Editing a minibinder against a bacterial DUF5615 protein

The target is a bacterial DUF5615 domain-containing protein.

Target sequence: MKLLIDENISPIVTEHLRSLGYDVKSIRECCKGYDDEKVVEIALHEERTIITYDLDFGDLYRNFGVSSIILRLRTRNPAIAVKYLVSYLLIMKEHQIDMKGKLAVVTEGKIRTIG

Starting binder sequence: SSLSSLEKALLLFFRFLDEVLENDDDDEEDERRLEEVLREIEEKFGPFSEEVIRVMRSLFRLIVAEKRRR

Here is the predicted structure of the unmutated complex.
Amino acid sequence: MKLLIDENISPIVTEHLRSLGYDVKSIRECCKGYDDEKVVEIALHEERTIITYDLDFGDLYRNFGVSSIILRLRTRNPAIAVKYLVSYLLIMKEHQIDMKGKLAVVTEGKIRTIG
Amino acid sequence: SSLSSLEKALLLFFRFLDEVLENDDDDEEDERRLEEVLREIEEKFGPFSEEVIRVMRSLFRLIVAEKRRR
């Protein structure tokens, strides 16, 4: 699974995902200041799933079909973000679920997938 | 729908990680509890792949590092 990490997400998340063997591209590293439409273009072109805190990606998913995981957590603590994100990715892999064309909303109590 | 074995294991493991972050125990005690929890997870829901266990251990280390920063 190929990931695209939105600019607002801590480098700790990117580093941990790479340590686990994920193919990760970071907007903070390559593309600071890109607006959401440019981020969507990268994700579609490179077949990456966007990781973001921004609920506006729900609309971008509906408009462009870009695969997205939106983190709706009570905190932006990077360790907590990694805990929930990595666990979701493990569950996806275990069930052989492809994120292509899907939107997931991850919260502390439940995970909701649309698409 | 029912939860898979992995999902049940992760729920139990999350409770453990929350306890680690919130308690005042030292690293030796947290590590001892990690081994107990992993054994319980394997007994109740396992076996799991080396990858799954490696990820759980990596999450534990990340939580311990966060606890120390406070």

All structures and binding changes here are computed predictions, not measurements.

What does Val64Ile do to the binding of the starting design, which serves as the current lead?

Result: Predicted binding is essentially unchanged. Neither side chain keeps contact with the target from this spot on the binder's third helix, so the extra methyl group probably has nothing to offer the interface. The edit is dropped, since only an improvement replaces the current lead.

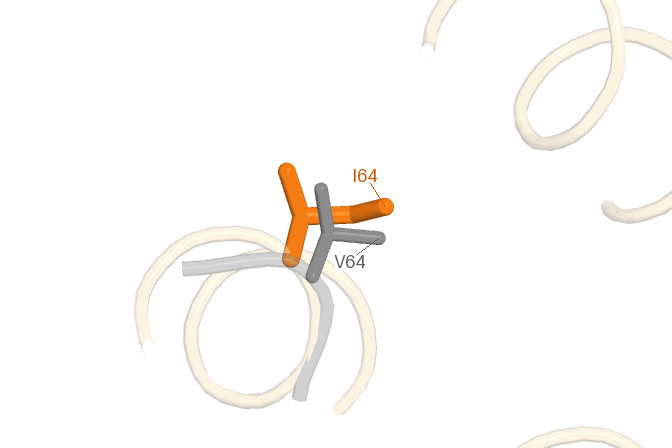
Val64Ile, with the old side chain in gray and the new in orange; target residues are blue in close-ups, but none is near enough to appear here. In every panel, a dashed line is a polar contact in that particular model; a bond that most other predictions lack is treated as absent in the text.

Would the Ser58Thr mutant bind less well than the current lead?

Result: Yes, it is predicted to bind far less well. Ser58, on helix 3, hydrogen bonds to the target's His16. Threonine rests against target Leu20 instead, and binder Leu59 loses touch with target Val86. The hydroxyl survives, but the branched side chain may be unable to aim it at the histidine.

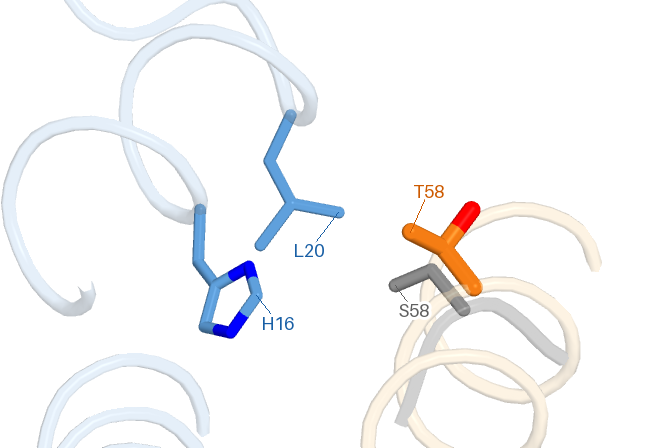
Ser58Thr with target His16 and Leu20.

What is the expected affinity change for Phe14Tyr?

Result: A large decrease. On helix 1, Phe14 lies against the target's Lys83, Tyr84 and Ser87. Tyrosine keeps those neighbors and adds a hydrogen bond to Ser87, so the contacts do not explain the loss.

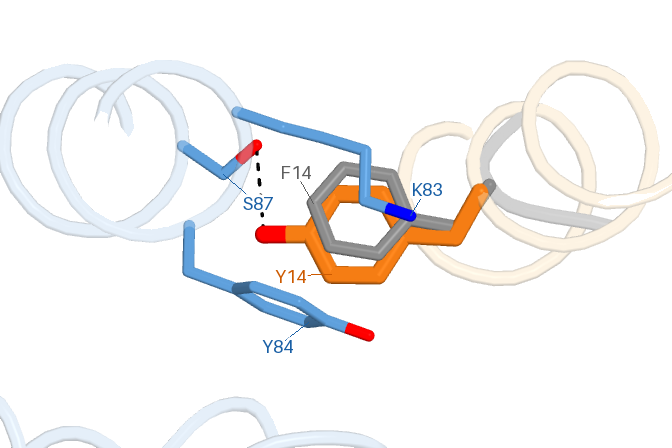
Phe14Tyr with target Lys83, Tyr84 and Ser87.

What do Glu51Asp and Glu66Gly together do to binding?

Result: They severely impair predicted binding. These glutamates sit toward opposite ends of helix 3: Glu51 forms a salt bridge with target Lys93, while Glu66 hydrogen bonds to target Asn77 and leans on Ala79. The mutant cannot be placed reliably on the target, so its contacts are unknown. A shorter acid and a helix-weakening glycine could both contribute.

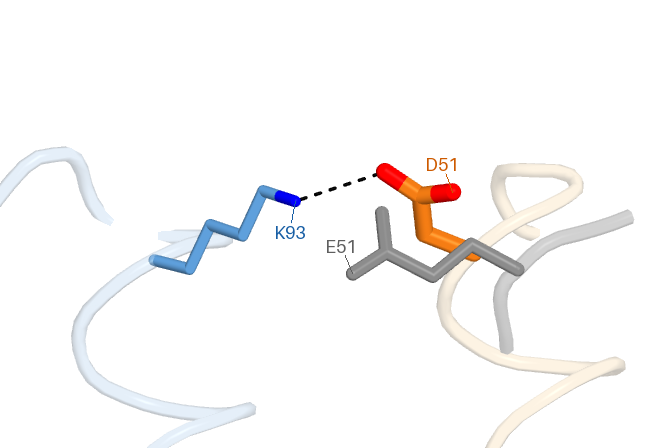
Glu51Asp with target Lys93.

Would Glu51Pro weaken binding relative to the current lead?

Result: Yes, greatly, according to the prediction. The salt bridge to target Lys93 disappears, and proline makes no lasting contact in its place. The lost charge pair is a likely cause, though proline may also disturb the helix.

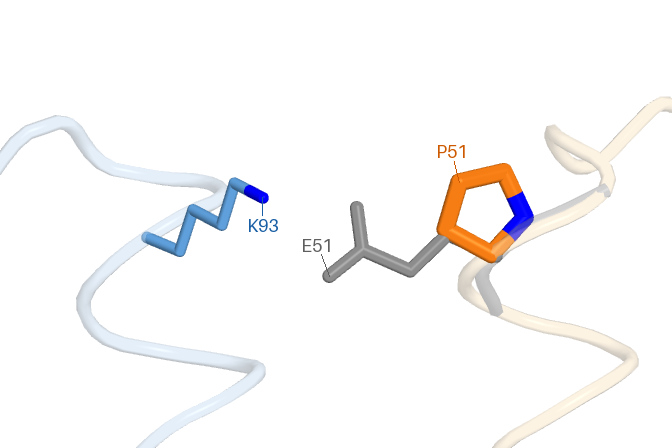
Glu51Pro with target Lys93.

How is affinity expected to change with Asp18Met?

Result: It falls sharply. Asp18, on helix 1, forms a salt bridge with target Lys83, which uncharged methionine only grazes. Binder Leu59 also parts from target Val86. The lysine seems better served here by a negative charge than by a longer, greasy side chain.

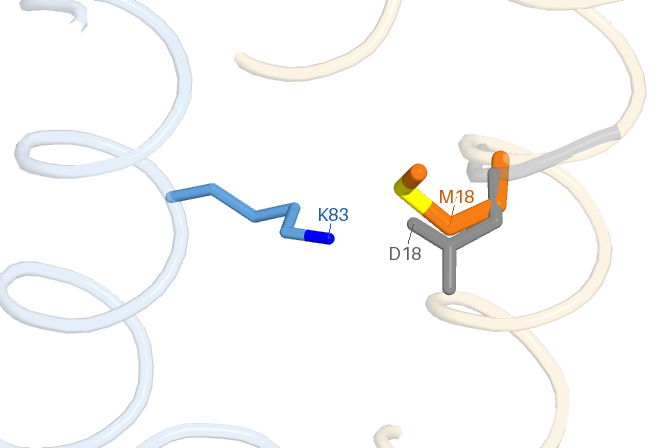
Asp18Met with target Lys83.

What does Glu66Arg do to binding?

Result: It strongly impairs modelled binding. Arginine lies against target Asn77 but gives up glutamate's hydrogen bond to it and the contact with Ala79. Binder Leu59 again leaves target Val86. The longer, positive side chain may fit poorly at this end of helix 3.

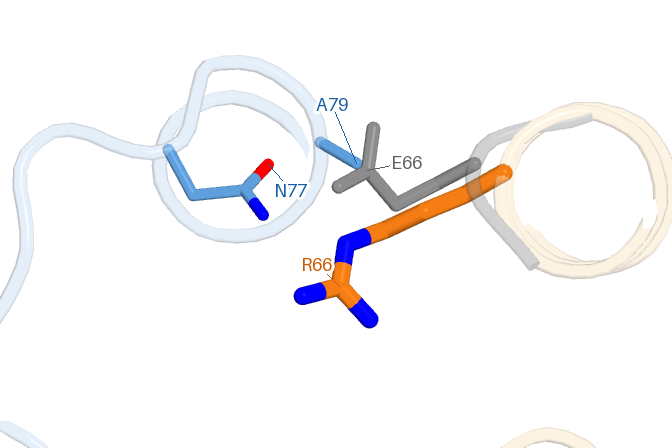
Glu66Arg with target Asn77 and Ala79.

Would the Leu21Glu mutant bind less well than the current lead?

Result: No, it is predicted to bind about as well, and the lead stays. Both side chains merely brush target Ile80 from helix 1. Binder Glu66 loses its hydrogen bond to target Asn77 at no evident cost, which suggests that this bond is dispensable by itself.

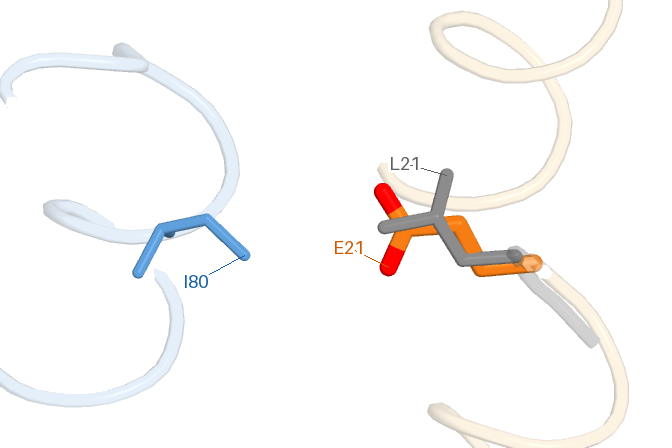
Leu21Glu with target Ile80.

What affinity change is expected from Ile63Leu with Glu66Gln?

Result: A decrease. On helix 3, Ile63 only skims target Ala79 and Ile80, whereas leucine settles against Ala79. Gln66 trades the target's Asn77 and Ala79 for a hydrogen bond to His16. The whole binder shifts, gaining contact with target Ser19 and Leu20 while its Phe14, Ser58 and Leu59 let go of target Tyr84, His16 and Val82, respectively. The new placement appears less favorable, but neither edit can be singled out.

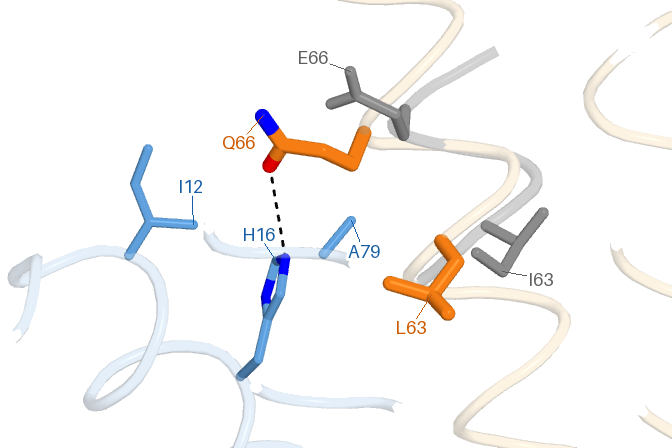
Glu66Gln and Ile63Leu with target Ile12, His16 and Ala79, the old binder overlaid on the new pose.

What does combining Glu51Lys and Glu66Asn do to binding?

Result: It greatly weakens predicted binding. Asn66 preserves the contacts with target Asn77 and Ala79, but Lys51 puts a positive charge beside target Lys93, where there was a salt bridge. Binder Leu59 also loses target Val86. Repulsion is a plausible cause, although the two edits are not separated.

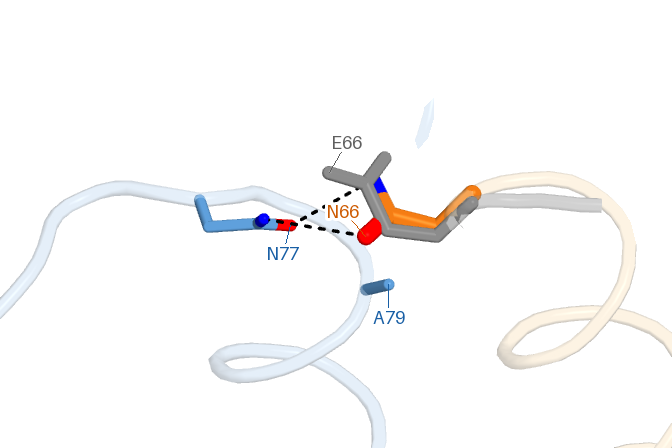
Glu66Asn with target Asn77 and Ala79.

Would a mutant with Leu6Met and Leu17Phe bind less well?

Result: Yes, far less well in the prediction. On helix 1, Met6 keeps leucine's contacts with target Leu90, Ile91 and Glu94, but Phe17 loses the hold on target Lys83. The binder also gives up Asp18's salt bridge, Ser58's hydrogen bond and Phe14's contact with target Tyr84. New contacts with target His95, Lys93 and Leu20 apparently fail to compensate.

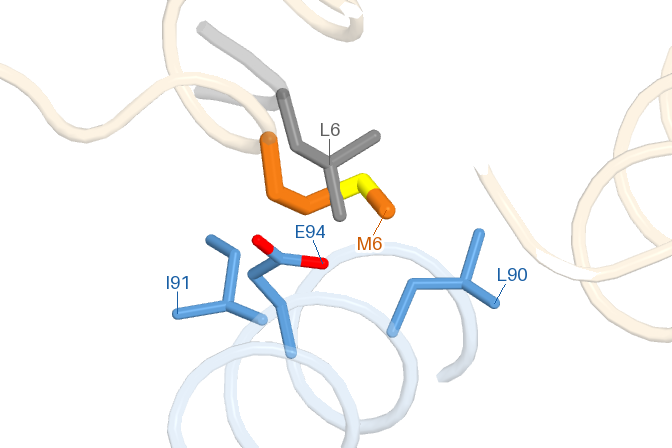
Leu6Met with target Leu90, Ile91 and Glu94.

What is the expected affinity change for Leu17Thr plus Leu62Phe?

Result: A steep drop. Thr17 hydrogen bonds to target Lys83 where leucine lay against it. On helix 3, Phe62 retains target His16, Ala79 and Val82 and also reaches Ile12 and Pro78. These added contacts do not explain the drop; lost nonpolar packing at 17 or crowding at 62 might.

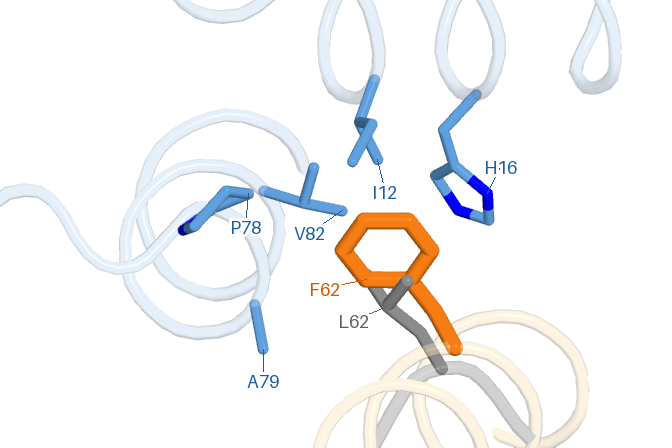
Leu62Phe with target Ile12, His16, Pro78, Ala79 and Val82.

How do Ser4Tyr and Leu17Asp affect binding?

Result: They impair predicted binding. In the binder's opening loop, position 4 swaps a glancing contact with target His95 for one with Arg112. Asp17 hardly reaches target Lys83 despite its opposite charge. Binder Leu6 and Glu7 lose target Leu90 and Ile91, respectively, while binder Leu3 and Ser49 pick up target His95 and Glu94. That glutamate also ends up near the binder's Glu51, so both lost packing and repulsion may contribute.

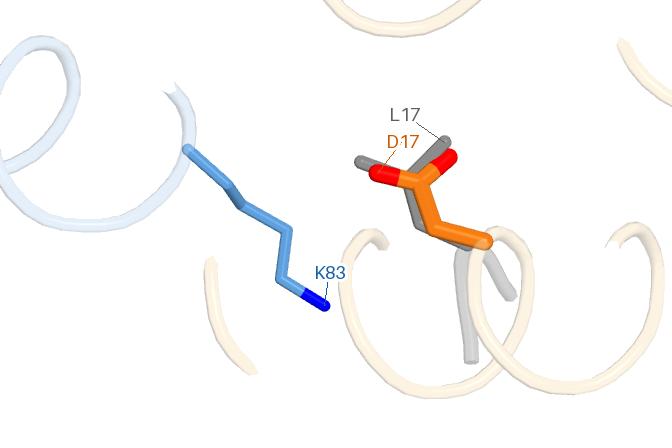
Leu17Asp with target Lys83.

Would Glu7Ile with Leu10Gln bind less well than the current lead?

Result: No, predicted binding is similar, so neither helix 1 edit is kept. Ile7 has less contact with target Ile91 than glutamate has. Gln10 covers target Ser87 and Ile91 as leucine does and adds a hydrogen bond to the Ser87 backbone. Binder Leu3 and Val52 also reach target His95 and Glu94, and the gains and losses may cancel.

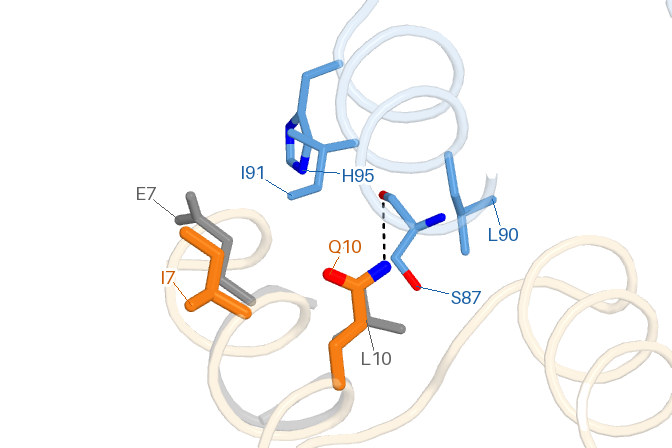
Leu10Gln and Glu7Ile with target Ser87, Leu90, Ile91 and His95.

What change in affinity is expected for Glu51Ala and Glu66Thr?

Result: A large decrease. Ala51 cannot pair with target Lys93, Thr66 only grazes target Asn77 and Ala79, and binder Leu59 slips off target Val86. Helix 3 probably loses grip at both ends.

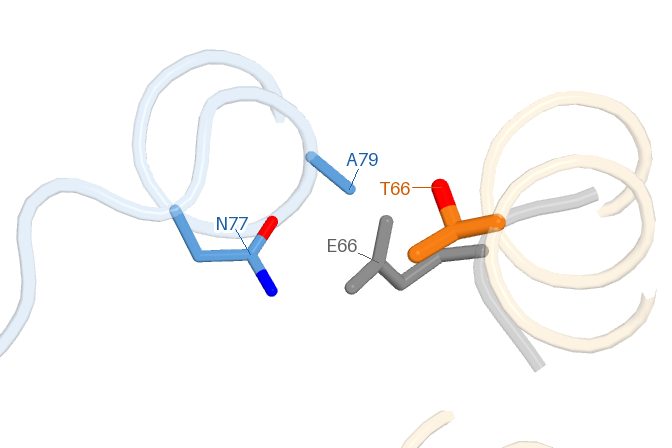
Glu66Thr with target Asn77 and Ala79.

What does Ile63Phe do to binding?

Result: It enhances predicted binding, and this mutant becomes the current lead. Where isoleucine scarcely reaches target Ala79 and Ile80, the phenyl ring rests on both and on Lys83. It likely fills space left open beside helix 3, against nonpolar side chains and lysine's hydrocarbon stem. Binder Leu59 loses target Val86 here too, so that loss alone is unlikely to explain the earlier declines.

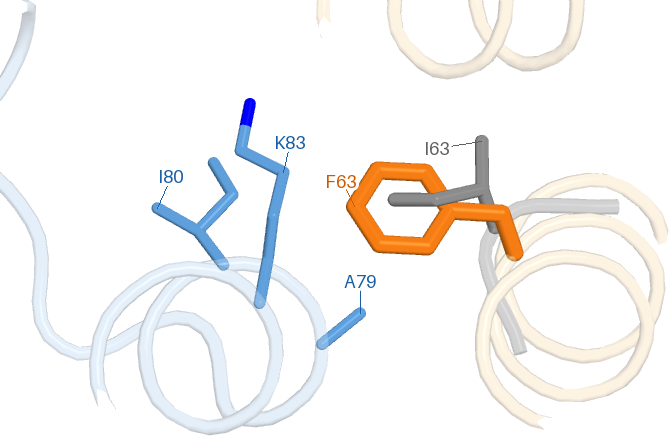
Ile63Phe with target Ala79, Ile80 and Lys83.

Would adding Phe14His and Leu21Trp make the current lead bind less well?

Result: No, it is predicted to bind better, and both edits join Phe63 in the current lead. His14 keeps target Lys83 and Tyr84, hydrogen bonds to Ser87 and reaches Ile111. Trp21 lies against target Asn77, whereas Leu21 has no lasting contact in the previous lead. Binder Glu7 gains a salt bridge to target Arg112 and binder Leu59 meets target Lys83, while Glu66 loses its hydrogen bond. Tyrosine at 14 also bonds to Ser87 yet fares badly, so histidine's smaller ring may matter, but the gain belongs to the pair.

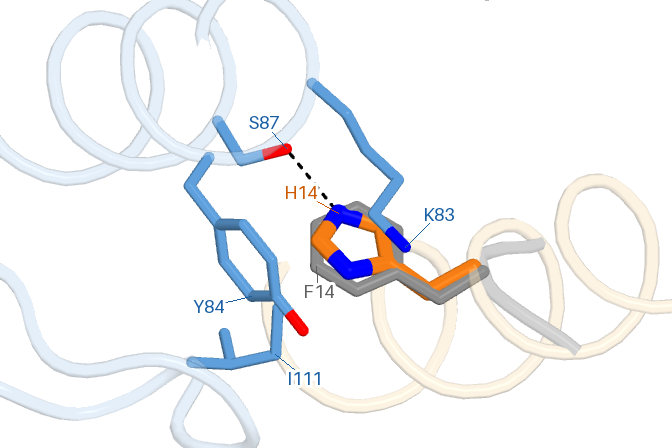
Phe14His with target Lys83, Tyr84, Ser87 and Ile111.

What is the expected affinity change for Leu11Val?

Result: None to speak of, and leucine stays. Both side chains touch target Ile111 from helix 1, so the smaller one seems sufficient.

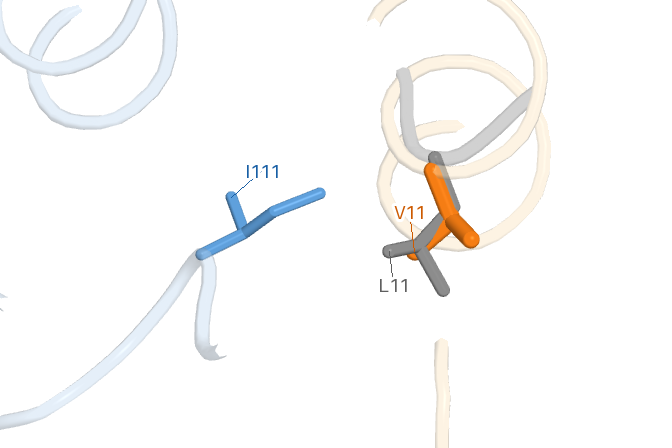
Leu11Val with target Ile111.

What does Ser2Tyr do to binding?

Result: It leaves predicted binding about the same and is not kept. Ser2, in the opening loop, has no stable partner, and tyrosine only brushes target Arg112, probably too lightly to matter.

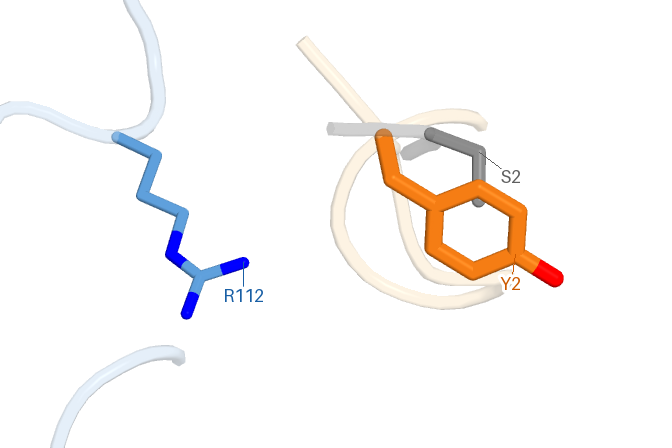
Ser2Tyr with target Arg112.

The best design overall carries Phe14His, Leu21Trp and Ile63Phe. It is predicted to bind far better than the start, with a confidently modelled interface.

Final binder sequence: SSLSSLEKALLLFHRFLDEVWENDDDDEEDERRLEEVLREIEEKFGPFSEEVIRVMRSLFRLFVAEKRRR

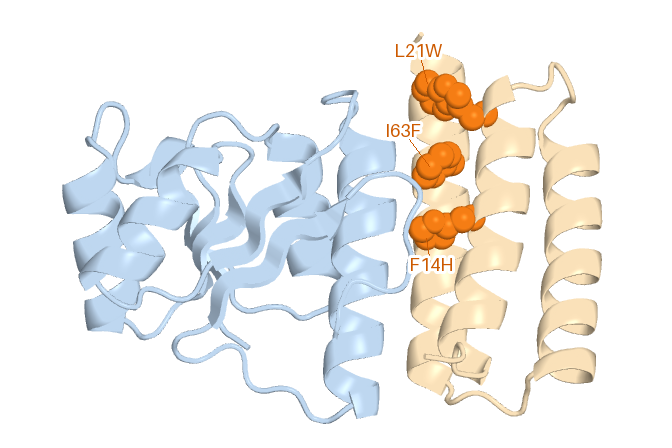
The final complex, with the target in pale blue, the binder in pale orange and the side chains changed by Phe14His, Leu21Trp and Ile63Phe as orange spheres.

The predictions favor a binder that lays helices 1 and 3 along the target's stretch from Asn77 to Glu94. Binder Leu6, Leu10, Leu17, Val55, Leu59 and Leu62 supply nonpolar packing, and an aromatic ring at 63 extends it over target Ala79, Ile80 and Lys83. Histidine at 14 and tryptophan at 21 are favored together, in a design whose helix 1 also engages target Ile111 and Arg112.

Around that packing, the predictions favor acidic Asp18 and Glu51 opposite target Lys83 and Lys93, and a small serine at 58 for target His16. Glutamate remains the safest choice at 66, even though its hydrogen bond appears optional. The substitutions tried at binder positions 2, 11 and 64 make little difference. The predictions argue against removing or reversing the charges at 18 and 51, and against threonine at 58, tyrosine at 14 and arginine at 66. Replacing Leu17 also looks risky, though it is only ever changed alongside another edit.